Target, a bacterial transcriptional accessory protein: MAFPLDPRDKIETFEFDPRVKTPEDLVTGMELPGIVTNITNFGAFVDIGVHQDGLVHISQLAYRFVKDPNEVVKLHQHVRVKVLEVDRRRHRISLTMKF

Starting nanobody binder, numbered sequentially rather than by an antibody scheme: QVKLQESGGGLVQPGGSLRLSCASSVPSSSIVSYGWYRQAPGKQRELVAGISSAGSTVYADSVKGRFTISRDDAKNTVFLQMNSLTTEDTAVYYCNANLFWRGIASEYWGQGTQVTVSS

Modelled complex:
Amino acid sequence: MAFPLDPRDKIETFEFDPRVKTPEDLVTGMELPGIVTNITNFGAFVDIGVHQDGLVHISQLAYRFVKDPNEVVKLHQHVRVKVLEVDRRRHRISLTMKF
Amino acid sequence: QVKLQESGGGLVQPGGSLRLSCASSVPSSSIVSYGWYRQAPGKQRELVAGISSAGSTVYADSVKGRFTISRDDAKNTVFLQMNSLTTEDTAVYYCNANLFWRGIASEYWGQGTQVTVSS
């Protein structure tokens, strides 16, 4: 006789880091939660809650060779990233998953 | 229209070296990633090396330690230094550039340059 599974067995939640709201709040070395918003052949774009996606370049996805970013990340995946560089003039946020 | 022009291919003996260049018609400041790909006869195009705008690099295992990708943003050019070449490196080599502008990613390819390593 089997009992039904408890629907409360697992709940996964996501919150952006409240320390940052705009790119101007970012500092090199910050570790932040993010959500993968786009995957391309050269990397993954990640929303970190600053109204501008950052890029995890394919070289920054893992400590191994990654020929296809889809091997490491999926669309809408919750990830942790570290800020490598913020170039406000070019509207670029460079992120890494290697830490 | 973005144009990528490869040069530096040719015929070389095993153990030799070549340096490939790829000139971009747009400023490298607009390019978030360059890549070198290769396609041998009867095979799929494969990533050889990539470099980000921040200078981070990636290499296929088959070329690591022998090939070096670099970029000179003042000259709008990406390079592939290929050392210790073997016949397995024979392929057409393609330059790839990826732009990200106002939320839109765009990908561009060069025409390719033949590299032939004769035994």

All structures and binding effects described here were computed, and none was measured.

## Design 1: Phe100 to Tyr

Replacing the binder's Phe100 with Tyr raised predicted affinity, and this design became the incumbent. Both rings, in CDR3, lay against target Phe45. Tyrosine kept that aromatic contact and added a hydroxyl, which may suit a partly exposed site, although no new hydrogen bond was seen.

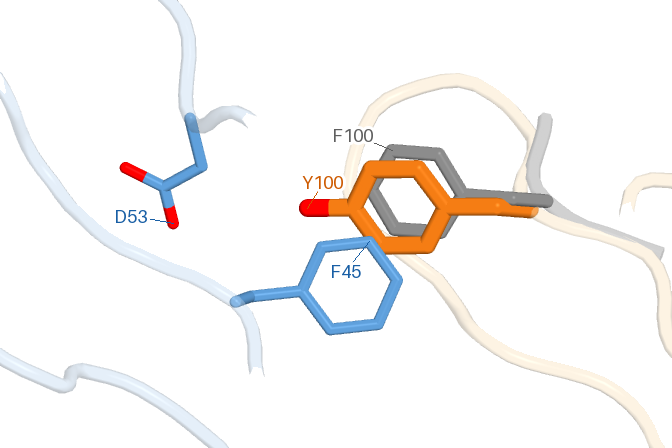
Phe100 to Tyr, with the old side chain in gray, the new one in orange, and target Phe45 and Asp53 in blue. These views use one predicted model apiece and draw its polar contacts as dashes; the text counts only contacts that most of the models share.

## Design 2: Tyr100 to Lys

With Lys in place of Tyr100, the binder ranked far worse than the incumbent. Tyrosine had rested on target Phe45, whereas the lysine variant could not be placed reliably. A flexible, charged chain was probably a poor substitute for a flat ring.

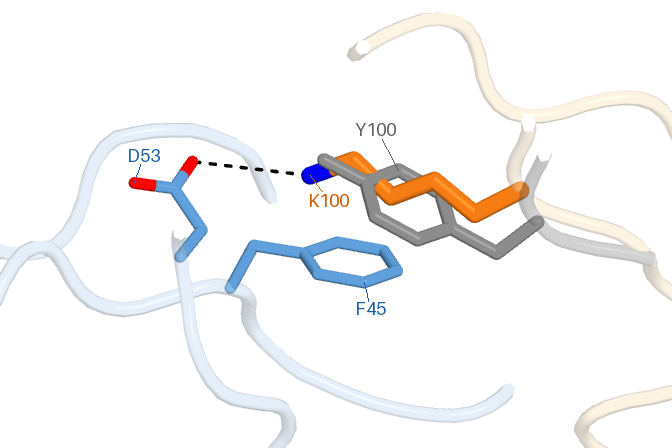
Tyr100 to Lys, with target Phe45 and Asp53.

## Design 3: Val58 to Ser

The CDR2 replacement Val58 to Ser was predicted to be beneficial and was carried forward. Valine had contacted target Ser59 and Phe65, and serine kept only the Ser59 contact. A small polar group may have matched that polar neighbor well enough to outweigh the lost hydrophobic packing.

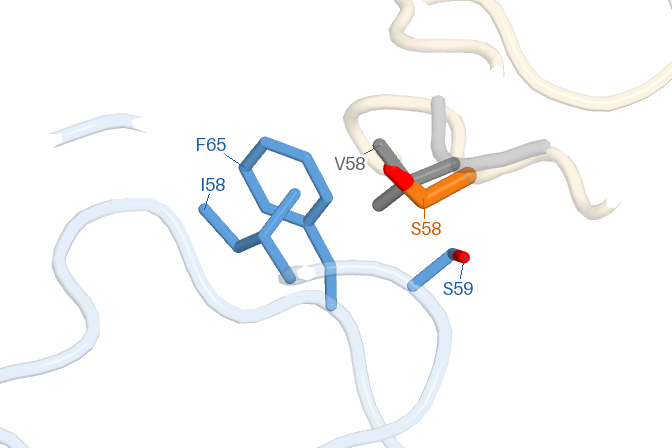
Val58 to Ser, with target Ile58, Ser59 and Phe65.

## Design 4: Ser58 to Tyr

Predicted affinity fell sharply when binder Ser58 became Tyr, so serine stayed. It had fitted against target Ser59, while tyrosine gave no dependable binding mode. Together with the valine result, this suggested limited room at the position.

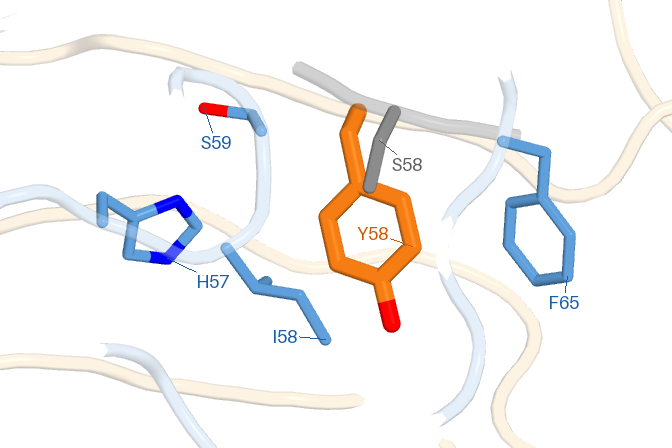
Ser58 to Tyr, with target His57, Ile58, Ser59 and Phe65.

## Design 5: Ile51 to Asp

Ile51 to Asp, in CDR2, ranked worse and was dropped. Either residue only grazed target His57, but elsewhere binder Ser29 lost its packing against target Arg90. Position 51 usually faces a nanobody's core, so a charge there may have disturbed the loops.

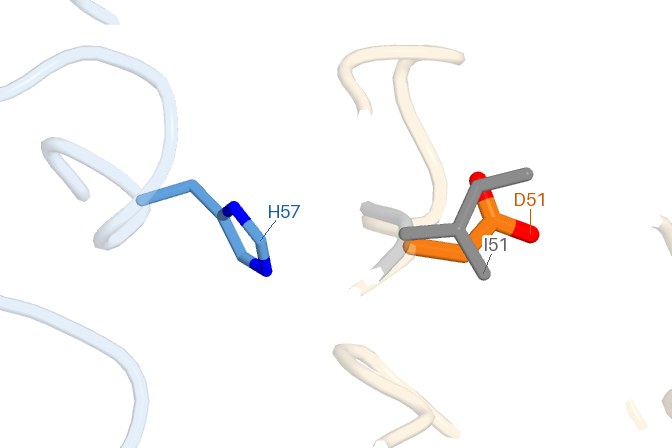
Ile51 to Asp, with target His57.

## Design 6: Asn96 to His

At the base of CDR3, Asn96 to His was predicted to be strongly deleterious, and the incumbent stood. Contact with target Asn41 was marginal before and after, which did not explain the loss. The larger ring may have interfered with the loop's own structure.

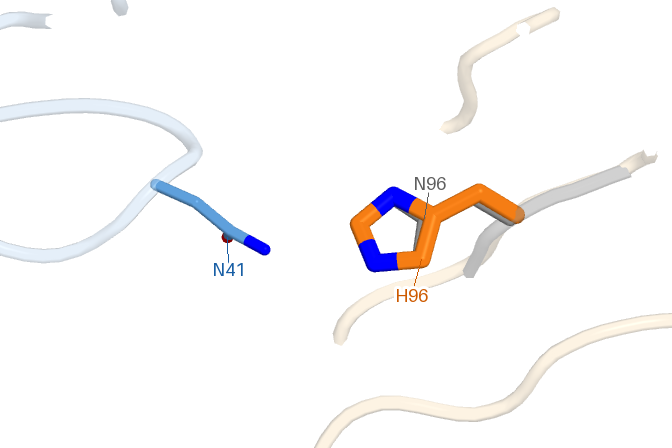
Asn96 to His, with target Asn41.

## Design 7: Ser56 to Ile

The design carrying Ser56 to Ile in CDR2 ranked far worse and was discarded. In the incumbent, this serine formed hydrogen bonds with target Ser59 and Gln60; with isoleucine, the arrangement of the complex was uncertain. Putting a branched hydrocarbon in place of a hydroxyl probably left this polar patch without a suitable partner.

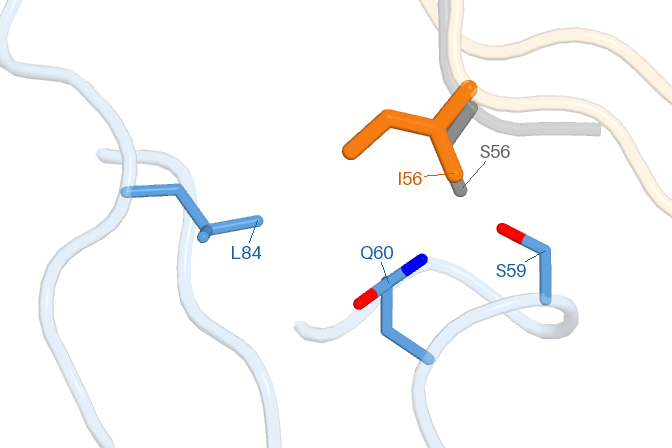
Ser56 to Ile, with target Ser59, Gln60 and Leu84.

## Design 8: Asn98 to Trp

Changing Asn98 to Trp in CDR3 caused a large fall in predicted affinity, and asparagine was retained. It had packed against target Phe42, and tryptophan reached target Asn41 as well. The broader contact may have come at the cost of crowding.

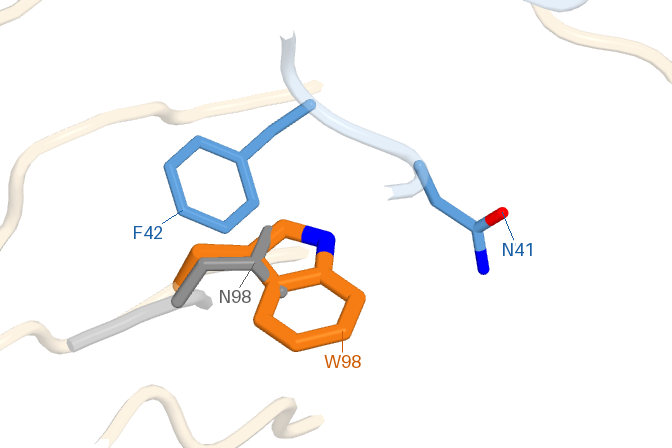
Asn98 to Trp, with target Asn41 and Phe42.

## Design 9: Asn98 to Ile

Binder Asn98 to Ile ranked far worse than the incumbent. Isoleucine met target Phe42 as asparagine had, so the contacts offered no explanation. Because the two residues are similar in size, asparagine's polar amide or its shape probably mattered beyond bulk alone.

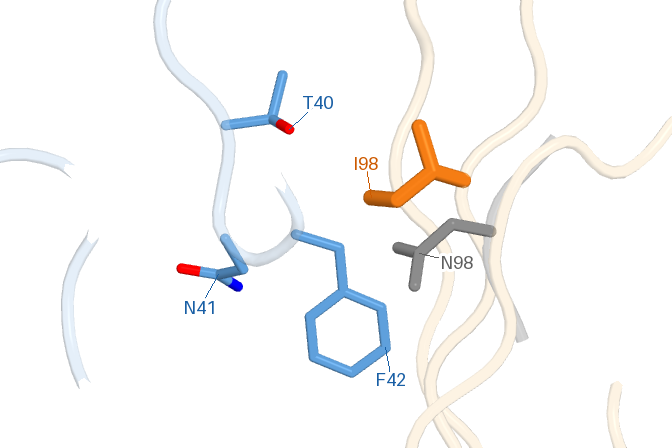
Asn98 to Ile, with target Thr40, Asn41 and Phe42.

## Design 10: Tyr59 to Trp

Predicted affinity fell with the CDR2 replacement Tyr59 to Trp, which was not kept. Both rings made only glancing contact with target Phe65. The larger ring gained no packing, and the cause of the decline was unclear.

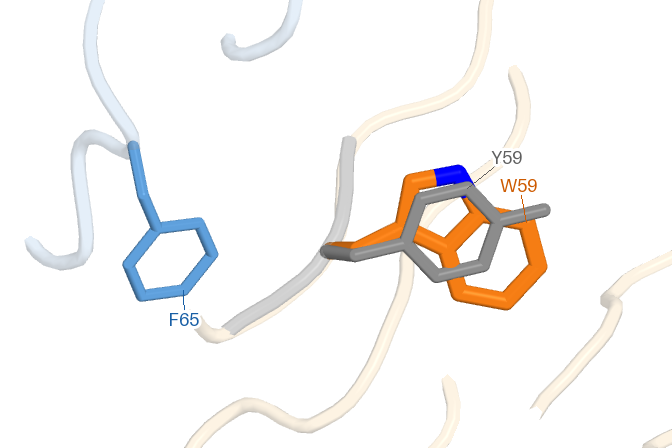
Tyr59 to Trp, with target Phe65.

## Design 11: Ser33 to Thr

In CDR1, Ser33 to Thr was predicted to be highly deleterious, leaving the incumbent in place. Serine had packed against target Phe42 and hydrogen-bonded to target His57, but the threonine variant yielded no trustworthy complex. Threonine retains a hydroxyl, so its extra methyl group may have been too much for a tight site.

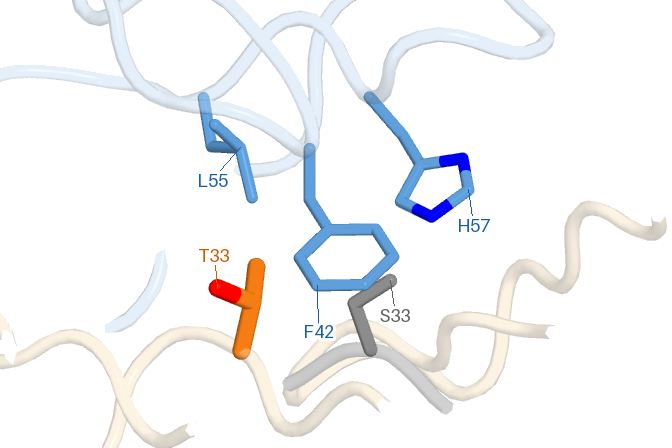
Ser33 to Thr, with target Phe42, Leu55 and His57.

## Design 12: Ile51 to Leu

The binder with Ile51 changed to Leu ranked better and became the incumbent. Like isoleucine, leucine scarcely reached target His57, so direct contact did not account for the gain. Given the aspartate result, the position seemed to prefer a hydrophobic residue, with leucine's shape perhaps supporting CDR2 better.

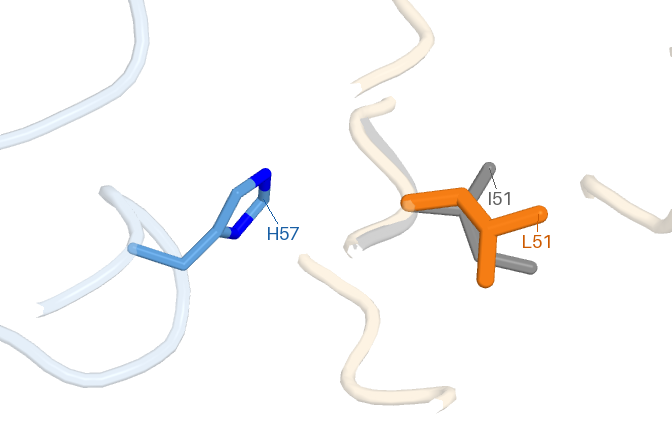
Ile51 to Leu, with target His57.

## Design 13: Asn98 to Glu

Replacing binder Asn98 with Glu lowered predicted affinity steeply, and the design was set aside. Glutamate kept the contact with target Phe42, added packing against target Thr40 and Phe45, and hydrogen-bonded to Thr40. Binder Val32, Asn96 and Glu107 gained contacts with target Leu55, Phe42 and Asn41, respectively, while binder Val32 and Ala105 lost theirs with Phe42.

The cost of burying a charge beside aromatic rings, or the rearrangement around Phe42, may have outweighed the new contacts. Aromatic, aliphatic and acidic residues had all fared much worse here than the compact, neutral amide.

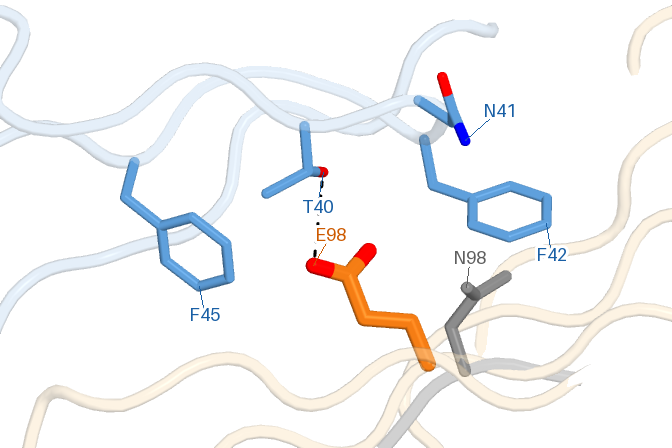
Asn98 to Glu, with target Thr40, Asn41, Phe42 and Phe45.

## Design 14: Ser33 to His

Binder Ser33 to His ranked far worse, and serine remained. Histidine preserved both the packing against target Phe42 and the hydrogen bond to target His57, and it also pressed against His57. As with threonine, added bulk was a plausible cause, even though the partners were retained.

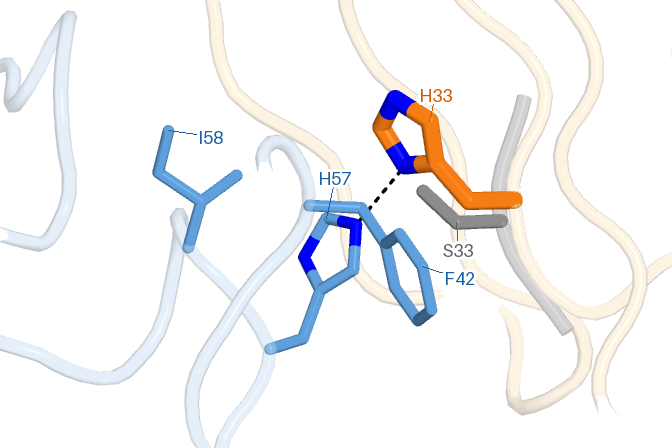
Ser33 to His, with target Phe42, His57 and Ile58.

## Design 15: Ser53 to Thr

The CDR2 replacement Ser53 to Thr was predicted to be deleterious and was not adopted. Both residues merely brushed target Arg92, but the CDR1 contacts shifted. Binder Ile31 gained a backbone hydrogen bond to Arg92, binder Val32 reached target Leu55, and binder Ser29 no longer packed against target Arg90. That loss had also accompanied Ile51 to Asp, though neither design isolated it as the cause.

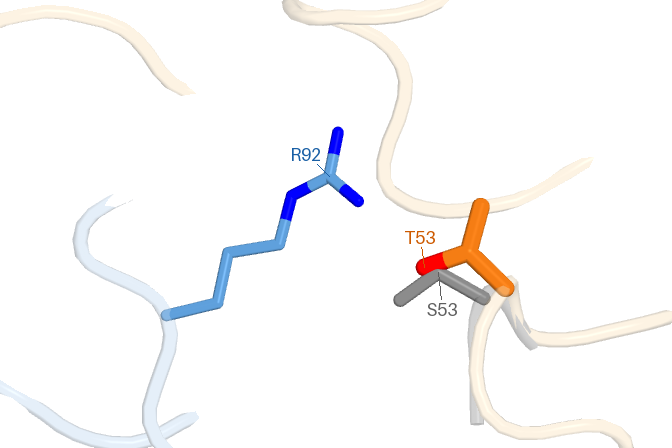
Ser53 to Thr, with target Arg92.

## Design 16: Tyr100 to Ile

When binder Tyr100 became Ile, predicted affinity fell far below the incumbent's. Tyrosine had lain against target Phe45, whereas no reliable binding geometry emerged for isoleucine. Alongside the phenylalanine and lysine results, this suggested that the site needed an aromatic ring and that hydrophobicity alone was insufficient.

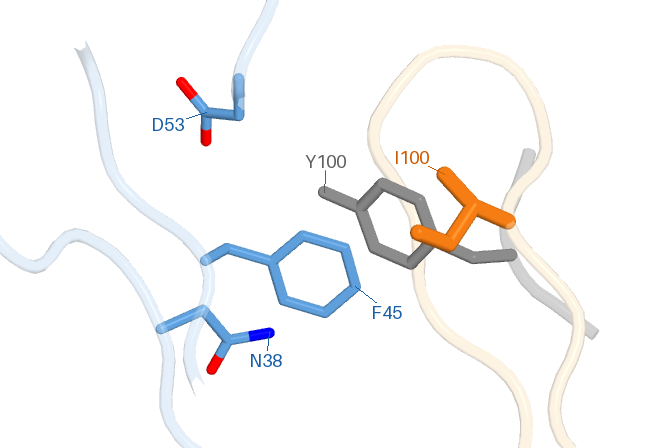
Tyr100 to Ile, with target Asn38, Phe45 and Asp53.

## Design 17: Ser30 to Leu

Ser30 to Leu, in CDR1, was predicted to be neutral, and the incumbent was kept. Neither residue had more than slight contact with target Arg92, consistent with a side chain facing mostly toward solvent.

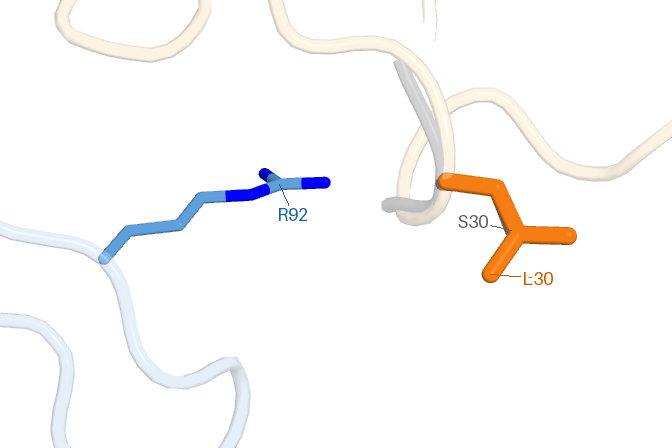
Ser30 to Leu, with target Arg92.

## Design 18: Ser30 to Trp

With Trp replacing Ser30, the binder ranked about the same, so serine stayed. The marginal contact with target Arg92 became a backbone hydrogen bond. Such a bond need not involve the indole ring, and the position appeared largely indifferent to side-chain size.

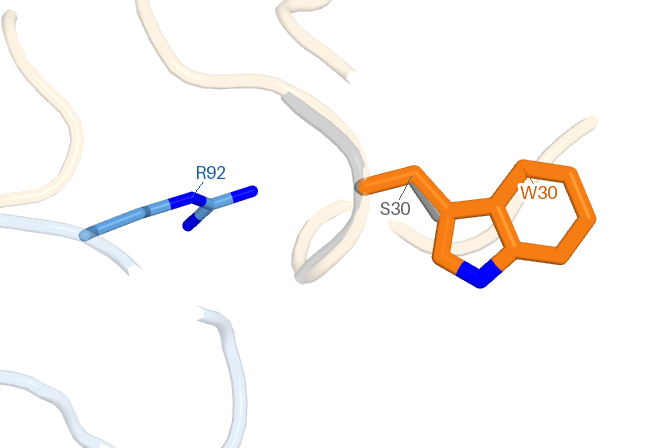
Ser30 to Trp, with target Arg92.

## The best design and the target's preferences

The best design was Design 12, which combined Phe100 to Tyr, Val58 to Ser and Ile51 to Leu. It ranked far better than the starting nanobody, and its interface was predicted with confidence.

Final sequence: QVKLQESGGGLVQPGGSLRLSCASSVPSSSIVSYGWYRQAPGKQRELVAGLSSAGSTSYADSVKGRFTISRDDAKNTVFLQMNSLTTEDTAVYYCNANLYWRGIASEYWGQGTQVTVSS

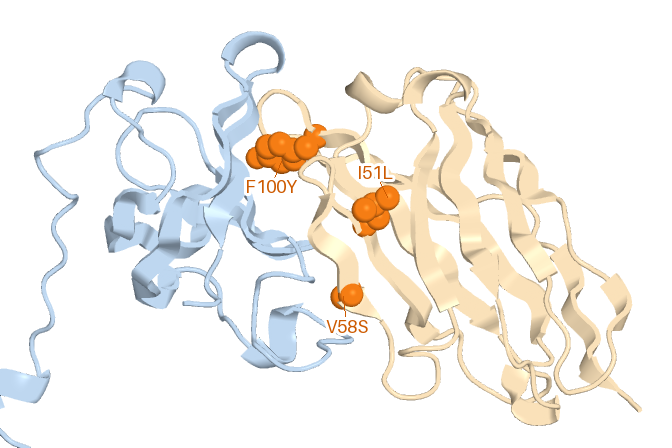
The final complex, with the target in pale blue, the binder in pale orange, and side chains that differ from the start as orange spheres.

The predictions favored a binder that covered the target's aromatic residues without crowding them. Target Phe45 was best met by an aromatic ring at binder position 100, preferably tyrosine. Target Phe42 was surrounded by binder Val32, Ser33, Asn98 and Ala105. Among the residues tried, position 98 strongly favored the neutral amide of asparagine, and position 33 a small serine that also hydrogen-bonded to target His57. The polar patch at target Ser59 and Gln60 was best served by serines at binder positions 56 and 58, while position 51, largely outside the interface, favored leucine.

Other modelled contacts were never tested by replacement. Binder Ser29 met target Arg90 and Arg92, binder Ser52 packed against target His57, framework residues Leu47 and Ala60 covered target Phe65, and binder Glu107 hydrogen-bonded to target Asn41.

The predictions argued against added bulk at binder positions 33, 56 and 58, against the charged residues tried at 51, 98 and 100, and against hydrophobic substitutes for Asn98. Larger residues at the peripheral positions 53, 59 and 96 also lowered predicted affinity, whereas position 30 tolerated them without benefit. Overall, the predictions favored modest adjustments of shape and polarity, and additional contacts alone were a poor guide to a better design.